The starting design is an antibody Fv set against a helix-turn-helix protein from Daejeonella lutea, possibly one domain of a longer chain. No experimental measurements underlie the structures or binding outcomes here; all are predictions.

Target sequence: MQQHEDLYFTNLSYNLLRIRKERNLSQEDMATLCNVERSKIGKMENKRIDPRLTTLIALARGLNIDITELLKAPLEDQSQKNENGSN

Starting design: VH: EVQLVESGGALVQPGRSLRLSCAASGFTFSDYLMHWVRQAPGKGLEWVSGIDAKGKSKGYADSVKGRFTISRDNAKNSLYLQVNSLRAEDTALYYCVKANKFTEYRTSPSFSLDYWGQGTLVTVSS VL: DIVMTQFPLSLPVTPGEPASISCRSSQSLLYGDGSSALDWYLQKPGQSPQLLIYLASKRFSGVPDRFSGSGSGTDFTLKISRVEAEDVGVYYCMQNDFRYTFGQGTRLEIK

A model of the two together, with the target as the first chain:
Amino acid sequence: MQQHEDLYFTNLSYNLLRIRKERNLSQEDMATLCNVERSKIGKMENKRIDPRLTTLIALARGLNIDITELLKAPLEDQSQKNENGSN
Amino acid sequence: EVQLVESGGALVQPGRSLRLSCAASGFTFSDYLMHWVRQAPGKGLEWVSGIDAKGKSKGYADSVKGRFTISRDNAKNSLYLQVNSLRAEDTALYYCVKANKFTEYRTSPSFSLDYWGQGTLVTVSS
Amino acid sequence: DIVMTQFPLSLPVTPGEPASISCRSSQSLLYGDGSSALDWYLQKPGQSPQLLIYLASKRFSGVPDRFSGSGSGTDFTLKISRVEAEDVGVYYCMQNDFRYTFGQGTRLEIK
């Protein structure tokens, strides 16, 4: 995997994990919701597949999000320090 | 300061229902995942239910699915748990719990349970 | 369901001595970045649980550095380098991947 490509695979992995955890979904639940194989979701979360555009479209449709939300760099990630310091 | 104050726990007979409430303050309630965790007297911790920030996605432990309903009112900074068809095994202290997203650059996110209320006691006794 | 198993369930310690608590998950909690979805919590007597460690090894704010977490995948350890009287209570590991499940708890007591 080339370094410029690695950024987008890292973003995809992060965003899938984030959305799945936020929505209380297992990998199997997400697979069912999006009509994508469970193994592909696991591989995307672990950066072990270069997914087809049609796979990303299926994820975006099943999750009811814009496809760009899968590929965006995480913005304004909150750290433990930021949360505790905002009181 | 983050504060979570539960209420609605009571002594009830089997088959009855209760509504547990949690008043939240000291943080932007609508930004955070919220959970209920319970602890039977003298026993360990059991996750019961969770709800996303917008109140759209909900999760339940198998032991309560179909009987319990989690909800939130972001305008009132409140979390709720409707507990129906109560059984003796539901006897527990019920905690309102805030999750926070912990992450660092290039690491997977962790939604860890950073603040807990004092709990509200539900006792189901014949 | 991801089952979390703790050992030992009861841990009597002498103040000033180290303590070690093990946790095993029924399936891997390892992510591709090398982190693991594992938290540690302490419930002191008469109190609500409090977060100690997240992502297997990261200390939550305000947690003393005598607490450390290690391990990855399925096997995890919480260590206390020098036990203090205020450390008594029940320690829980929790998987943080899907629908949180806790270990049975390890009761740490001063002997």

Residues are numbered sequentially along each chain, and antibody residues are marked heavy or light. In CDR-H3, heavy Pro109 and Phe111 lie along a target helix, covering Tyr14, Leu17, Arg18, Lys21 and Glu22. Heavy Lys101 forms a salt bridge with target Asp77 but also sits near Arg18. Heavy Leu33 and Ser57 meet target Glu22 and Arg23, respectively.

Light Tyr31 reaches target Leu17 and Lys21, the backbone of light Gly32 hydrogen-bonds to Asn46, and light Asp97 pairs with Arg20. Light Phe98 rests on the target loop from Asn24 to Ser26, and light Phe60 touches Asn84. Each mutant is made from, and compared with, the reference: the best design so far, initially this one.

Light Y31L greatly reduces predicted binding. In the reference, this CDR-L1 tyrosine lies against target Leu17 and Lys21 and hydrogen-bonds to the lysine. Leucine is shorter and has no polar group, so it cannot supply that side-chain bond. The mutant cannot be placed reliably on the target, leaving its actual contacts unknown.

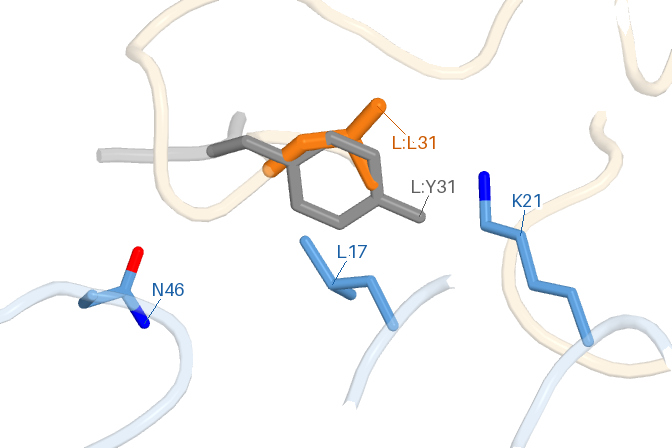
Light Y31L laid onto the earlier design's pose near target Leu17, Lys21 and Asn46, with the old side chain gray, the new one orange and target residues blue. In every panel, a dashed line is a polar contact in that particular model; some don't hold up in repeat predictions, and the text doesn't count them.

Heavy S110W is expected to hurt binding. Neither serine nor tryptophan keeps a steady target contact from this CDR-H3 position, but the antibody sits differently and neighboring heavy Phe111 loses target Arg18. A bulky ring between heavy Pro109 and Phe111 may disturb how the loop presents them.

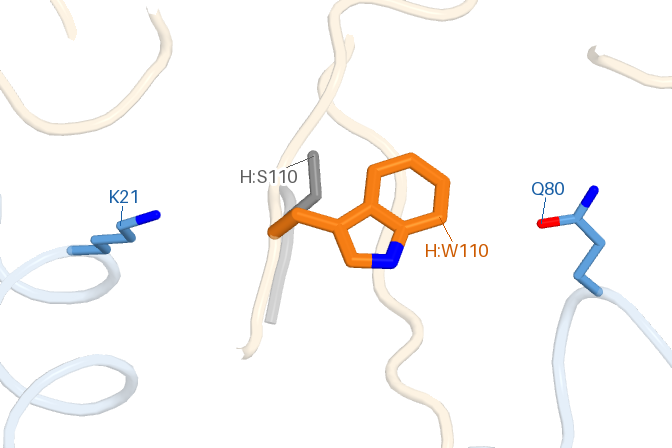
Heavy S110W, shown with target Lys21 and Gln80.

Heavy T103P leaves predicted binding essentially unchanged. The CDR-H3 threonine only grazes target Tyr14, Asp77 and Ser79, and the proline, in a shifted pose, grazes Gln80. Trading such marginal contacts seems to matter little, and the reference stands.

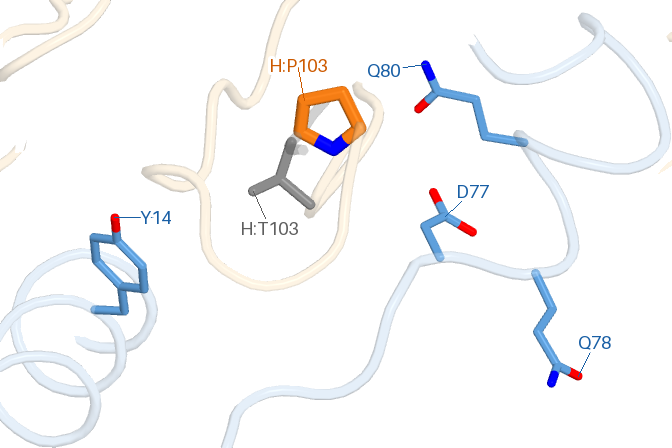
Heavy T103P with target Tyr14, Asp77, Gln78 and Gln80.

Heavy Y32Q is computed to be favorable and becomes the reference. The CDR-H1 tyrosine only brushes target Gln78, while the smaller, polar glutamine has no steady partner on the target. The contacts do not explain the gain.

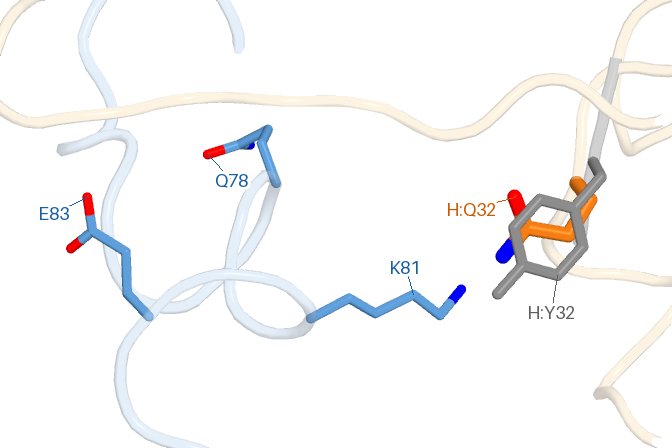
Heavy Y32Q alongside target Gln78, Lys81 and Glu83.

Heavy F102V is predicted to be deleterious. This CDR-H3 phenylalanine makes glancing contact with target Asn82, which valine does not maintain. So faint a contact hardly accounts for the result; the ring may also support its own loop.

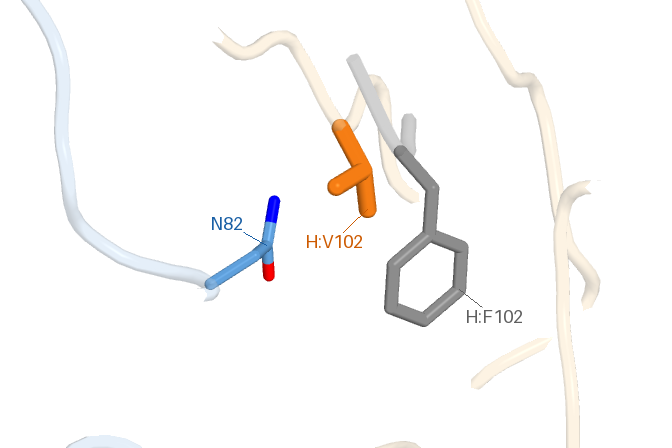
Heavy F102V and target Asn82.

With heavy K101L, predicted binding is improved, and the substitution joins heavy Y32Q in the reference. Going into this mutant, the CDR-H3 lysine no longer shows its original salt bridge to target Asp77, but still holds a positive charge near Arg18. Leucine lightly touches Tyr14 and Arg18 as the antibody resettles. Relief of charge repulsion is a likelier explanation than the slight new packing.

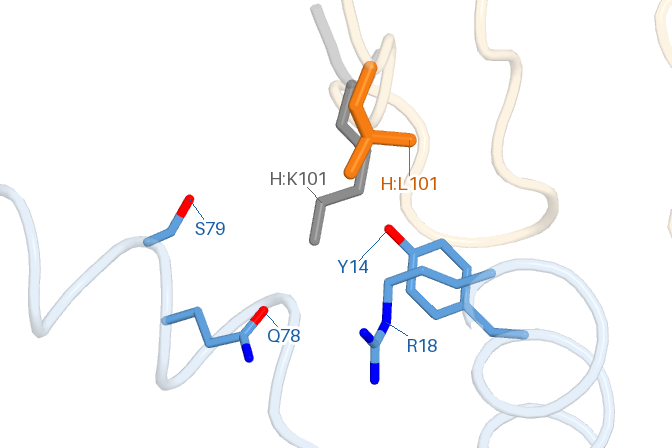
Heavy K101L with target Tyr14, Arg18, Gln78 and Ser79.

Heavy R106P is neutral for predicted binding and is not carried forward. Arginine and proline both skim target Thr10 from CDR-H3. The pose changes, and heavy Tyr105 gains packing against Thr10 and Pro74 along with a hydrogen bond to Asn11. These additions away from the central patch bring no clear net benefit.

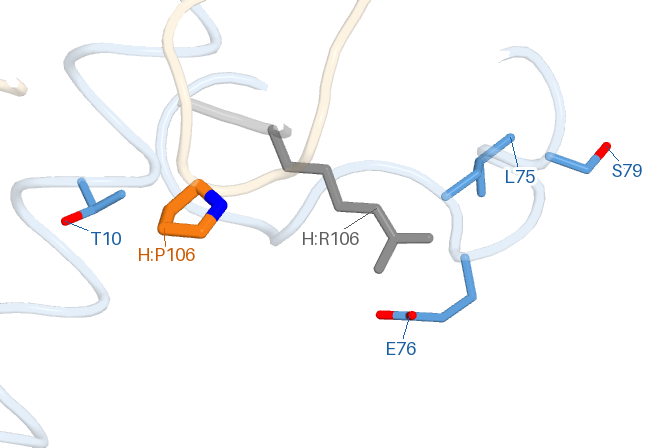
Heavy R106P among target Thr10, Leu75, Glu76 and Ser79.

Heavy F111R is computed to be strongly unfavorable. The CDR-H3 phenylalanine lies across target Arg18, Lys21 and Glu22, whose charged side chains have hydrocarbon stems that a ring can cover. Arginine gives up that ring and would bring positive charge toward Arg18 and Lys21. This explanation is tentative, since no dependable bound arrangement emerges for the mutant.

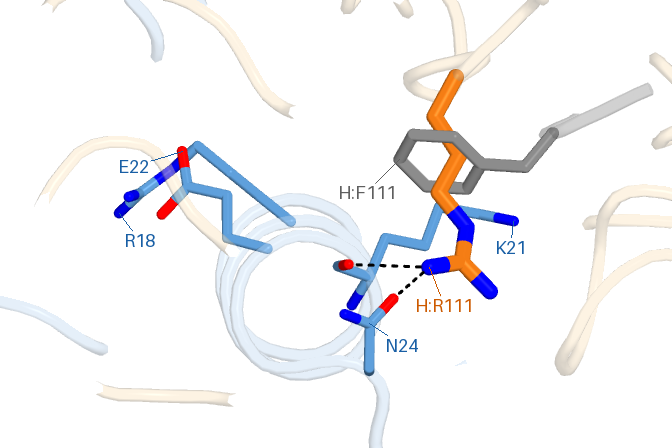
Heavy F111R with target Arg18, Lys21, Glu22 and Asn24.

Predicted binding is reduced by heavy P109L. Proline nestles against target Tyr14, Leu17 and Arg18 while its backbone hydrogen-bonds to Lys21. Leucine contacts all of these residues but lacks the bond, and heavy Thr103 loses contact with Tyr14. In exchange, the backbone of light Asn96 bonds to Lys21 and heavy Arg106 settles against Thr10, without making up the difference. Proline's rigidity probably holds the CDR-H3 backbone in a useful shape.

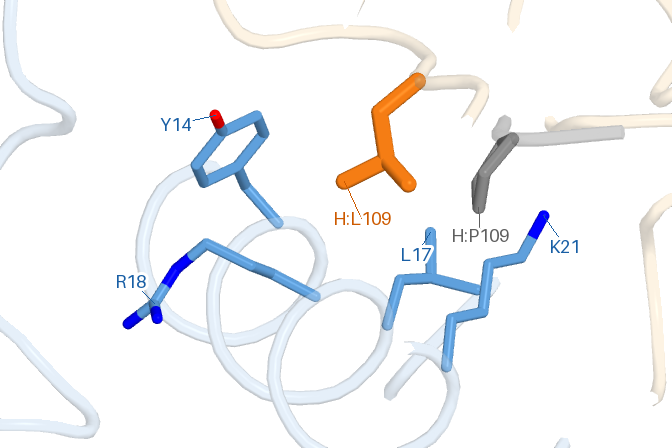
Heavy P109L beside target Tyr14, Leu17, Arg18 and Lys21.

Light F98L is expected to weaken binding. The CDR-L3 phenylalanine spans target Asn24, Leu25 and Ser26, whereas leucine keeps only Ser26. Light Arg99 gains a salt bridge to target Asp29, but that does not compensate. Leucine apparently covers less of the loop while offering no side-chain hydrogen bonds in return.

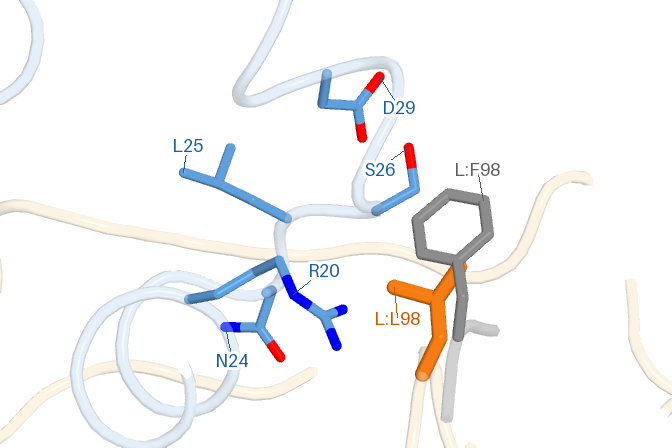
Light F98L with target Arg20, Asn24, Leu25, Ser26 and Asp29.

Light Y31Q lowers predicted binding. Glutamine preserves the hydrogen bond to target Lys21, but the tyrosine's packing against Leu17 and Lys21 disappears and the antibody moves. Together with the leucine mutant, this suggests that the position needs both a broad nonpolar surface and a polar tip.

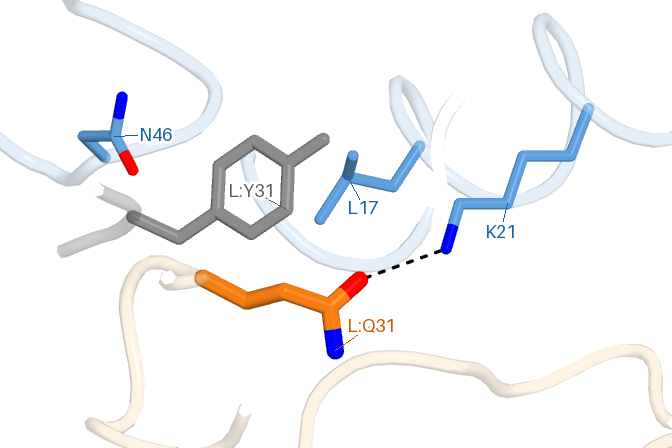
Light Y31Q near target Leu17, Lys21 and Asn46.

For light D97G, the computed effect is highly unfavorable. The CDR-L3 aspartate holds target Arg20 through a salt bridge and a backbone hydrogen bond. Glycine keeps neither and only brushes Lys21. Losing the negative charge is a likely cause, and glycine's flexibility may also loosen the backbone.

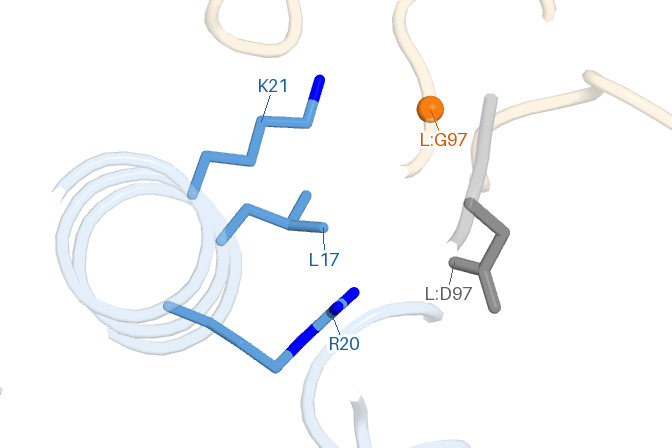
Light D97G with target Leu17, Arg20 and Lys21.

Light Y31R is predicted to be severely deleterious. Arginine still leans on target Leu17, but replaces tyrosine's hydrogen bond to Lys21 with a nearby like charge. The interface rearranges: Lys21 bonds to the backbones of light Asn96 and Asp97 instead of heavy Pro109, light Asp97 loses its salt bridge to Arg20, and light Phe98 leaves Asn24. Repulsion at this central lysine plausibly unsettles the surrounding contacts.

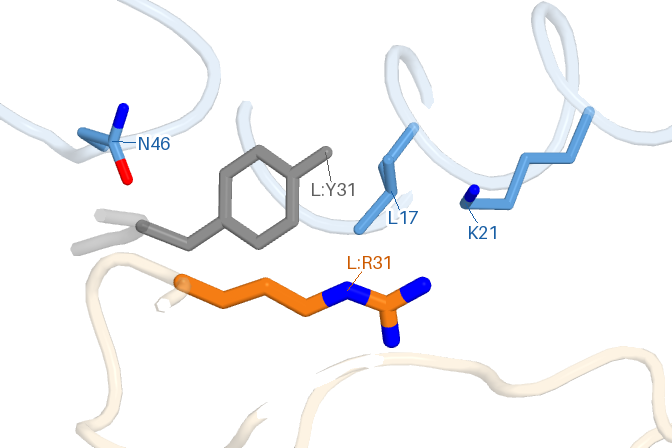
Light Y31R and target Leu17, Lys21 and Asn46.

Light F98Q is expected to help binding and is added to the reference. Where phenylalanine covers target Asn24 through Ser26, glutamine lies against Ser26 and Gln27 and hydrogen-bonds to both the backbone and side chain of Gln27. In the adjusted pose, target Asn24 meets heavy framework Trp47 and bonds to the backbone of heavy Gly50, while light Arg99 pairs with Asp29. That salt bridge also appears with leucine at this position, so the new hydrogen bonds and the reseating of Asn24 are the more plausible sources of the gain.

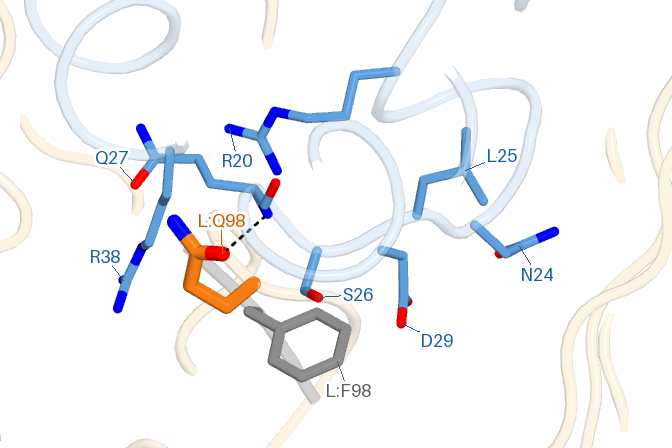
Light F98Q with target Arg20, Asn24, Leu25, Ser26, Gln27, Asp29 and Arg38.

Heavy G50N is computed to be unfavorable. The CDR-H2 glycine bonds through its backbone to target Asn24; asparagine bonds to the backbone of Arg23 instead. As the antibody shifts, heavy Pro109 loses its bond to Lys21 and light Gly32 its bond to Asn46. Light Tyr31 gains packing and light Asp97 a salt bridge with Lys21, Asp97 escapes nearby Glu45, and heavy Arg106 reaches Pro74, yet these do not offset the losses. A side chain here may crowd the close approach of the target loop.

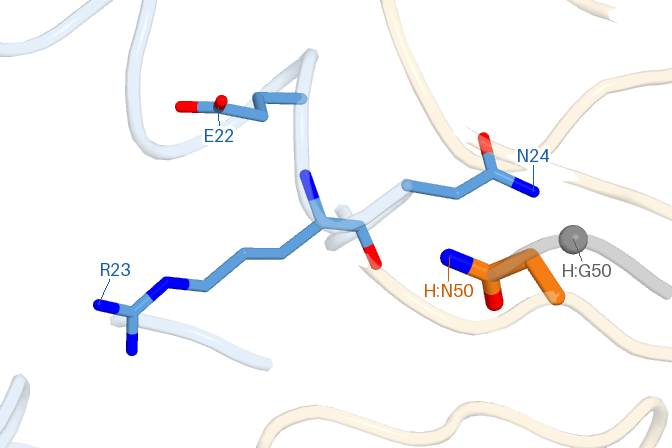
Heavy G50N beside target Glu22, Arg23 and Asn24.

Light D97R reduces predicted binding. Aspartate now sits between opposite target charges, pairing with Arg20 while close to Glu45. Arginine reverses this, forming a salt bridge with Glu45 and a hydrogen bond to Asn46 while facing Arg20 with like charge, though the backbone bond to Arg20 survives. Heavy Arg106 gains a salt bridge to Asp6, but contacts are lost between heavy Trp47 and Asn24, light Gly32 and Asn46, and light Gln98 and Ser26. Arg20 appears to be the more valuable charge partner.

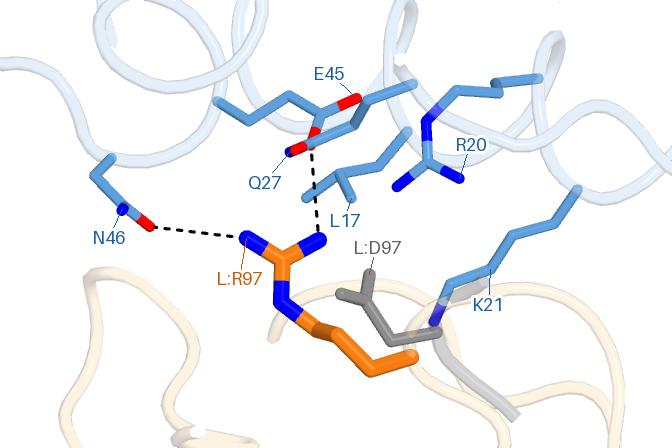
Light D97R among target Leu17, Arg20, Lys21, Gln27, Glu45 and Asn46.

Light Q27I makes no appreciable difference to predicted binding and is set aside. The CDR-L1 glutamine just reaches target Arg38, and isoleucine has no steady contact. Although the antibody repositions, this fringe contact seems dispensable.

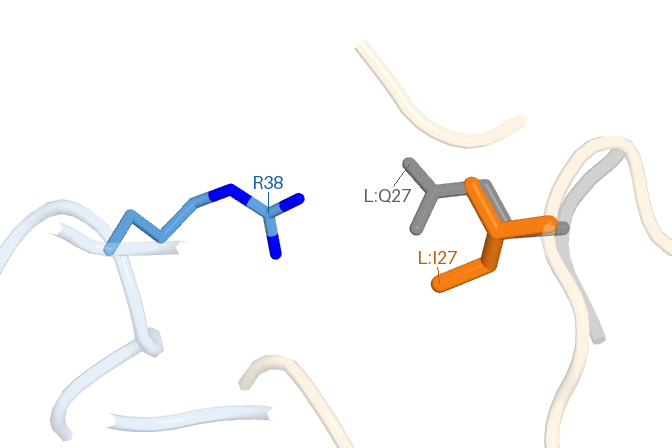
Light Q27I and target Arg38.

Light S61H is predicted to be neutral, so the reference stays. The CDR-L2 serine has no steady target partner, while histidine rests against Glu83 near the target's C-terminus. Light Arg99 meanwhile loses its salt bridge to Asp29. The changes may cancel, or both may be minor.

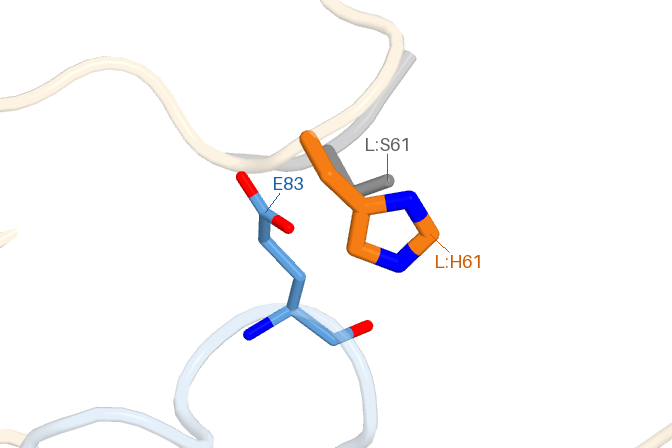
Light S61H and target Glu83.

The best design overall is heavy Y32Q + heavy K101L + light F98Q. Its predicted binding is greatly improved over the start, and its interface is modelled with confidence.

Final design: VH: EVQLVESGGALVQPGRSLRLSCAASGFTFSDQLMHWVRQAPGKGLEWVSGIDAKGKSKGYADSVKGRFTISRDNAKNSLYLQVNSLRAEDTALYYCVKANLFTEYRTSPSFSLDYWGQGTLVTVSS VL: DIVMTQFPLSLPVTPGEPASISCRSSQSLLYGDGSSALDWYLQKPGQSPQLLIYLASKRFSGVPDRFSGSGSGTDFTLKISRVEAEDVGVYYCMQNDQRYTFGQGTRLEIK

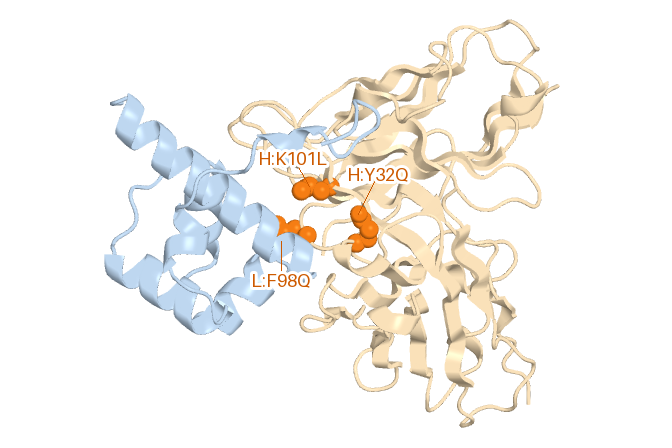
The whole final complex, with the target pale blue, the binder pale orange and the side chains that differ from the start as orange spheres.

The predictions favor a binder that covers the target helix from Tyr14 to Glu22 with rings and offers uncharged hydrogen-bond partners to Lys21. Heavy Pro109 supplies a rigid, well-placed backbone, heavy Phe111 an aromatic face, and light Tyr31 both packing and a polar tip. Target Arg20 is best met by an acidic side chain at light 97, even with Glu45 nearby. Around target Asn24 to Gln27, the preference is for a hydrogen-bonding amide at light 98 and glycine at heavy 50. Glutamine at heavy 32 and phenylalanine at heavy 102 are also favored, for reasons the contacts leave unclear.

The clearest thing to avoid is positive charge facing target Arg18, Arg20 or Lys21; uncharged leucine is preferred to lysine at heavy 101. A bulky side chain at heavy 110 is also disfavored, as is a shorter, purely nonpolar one at light 31 or 98. Extra contacts toward the target's ends bring little predicted benefit, so the central helix and its adjoining loop deserve priority.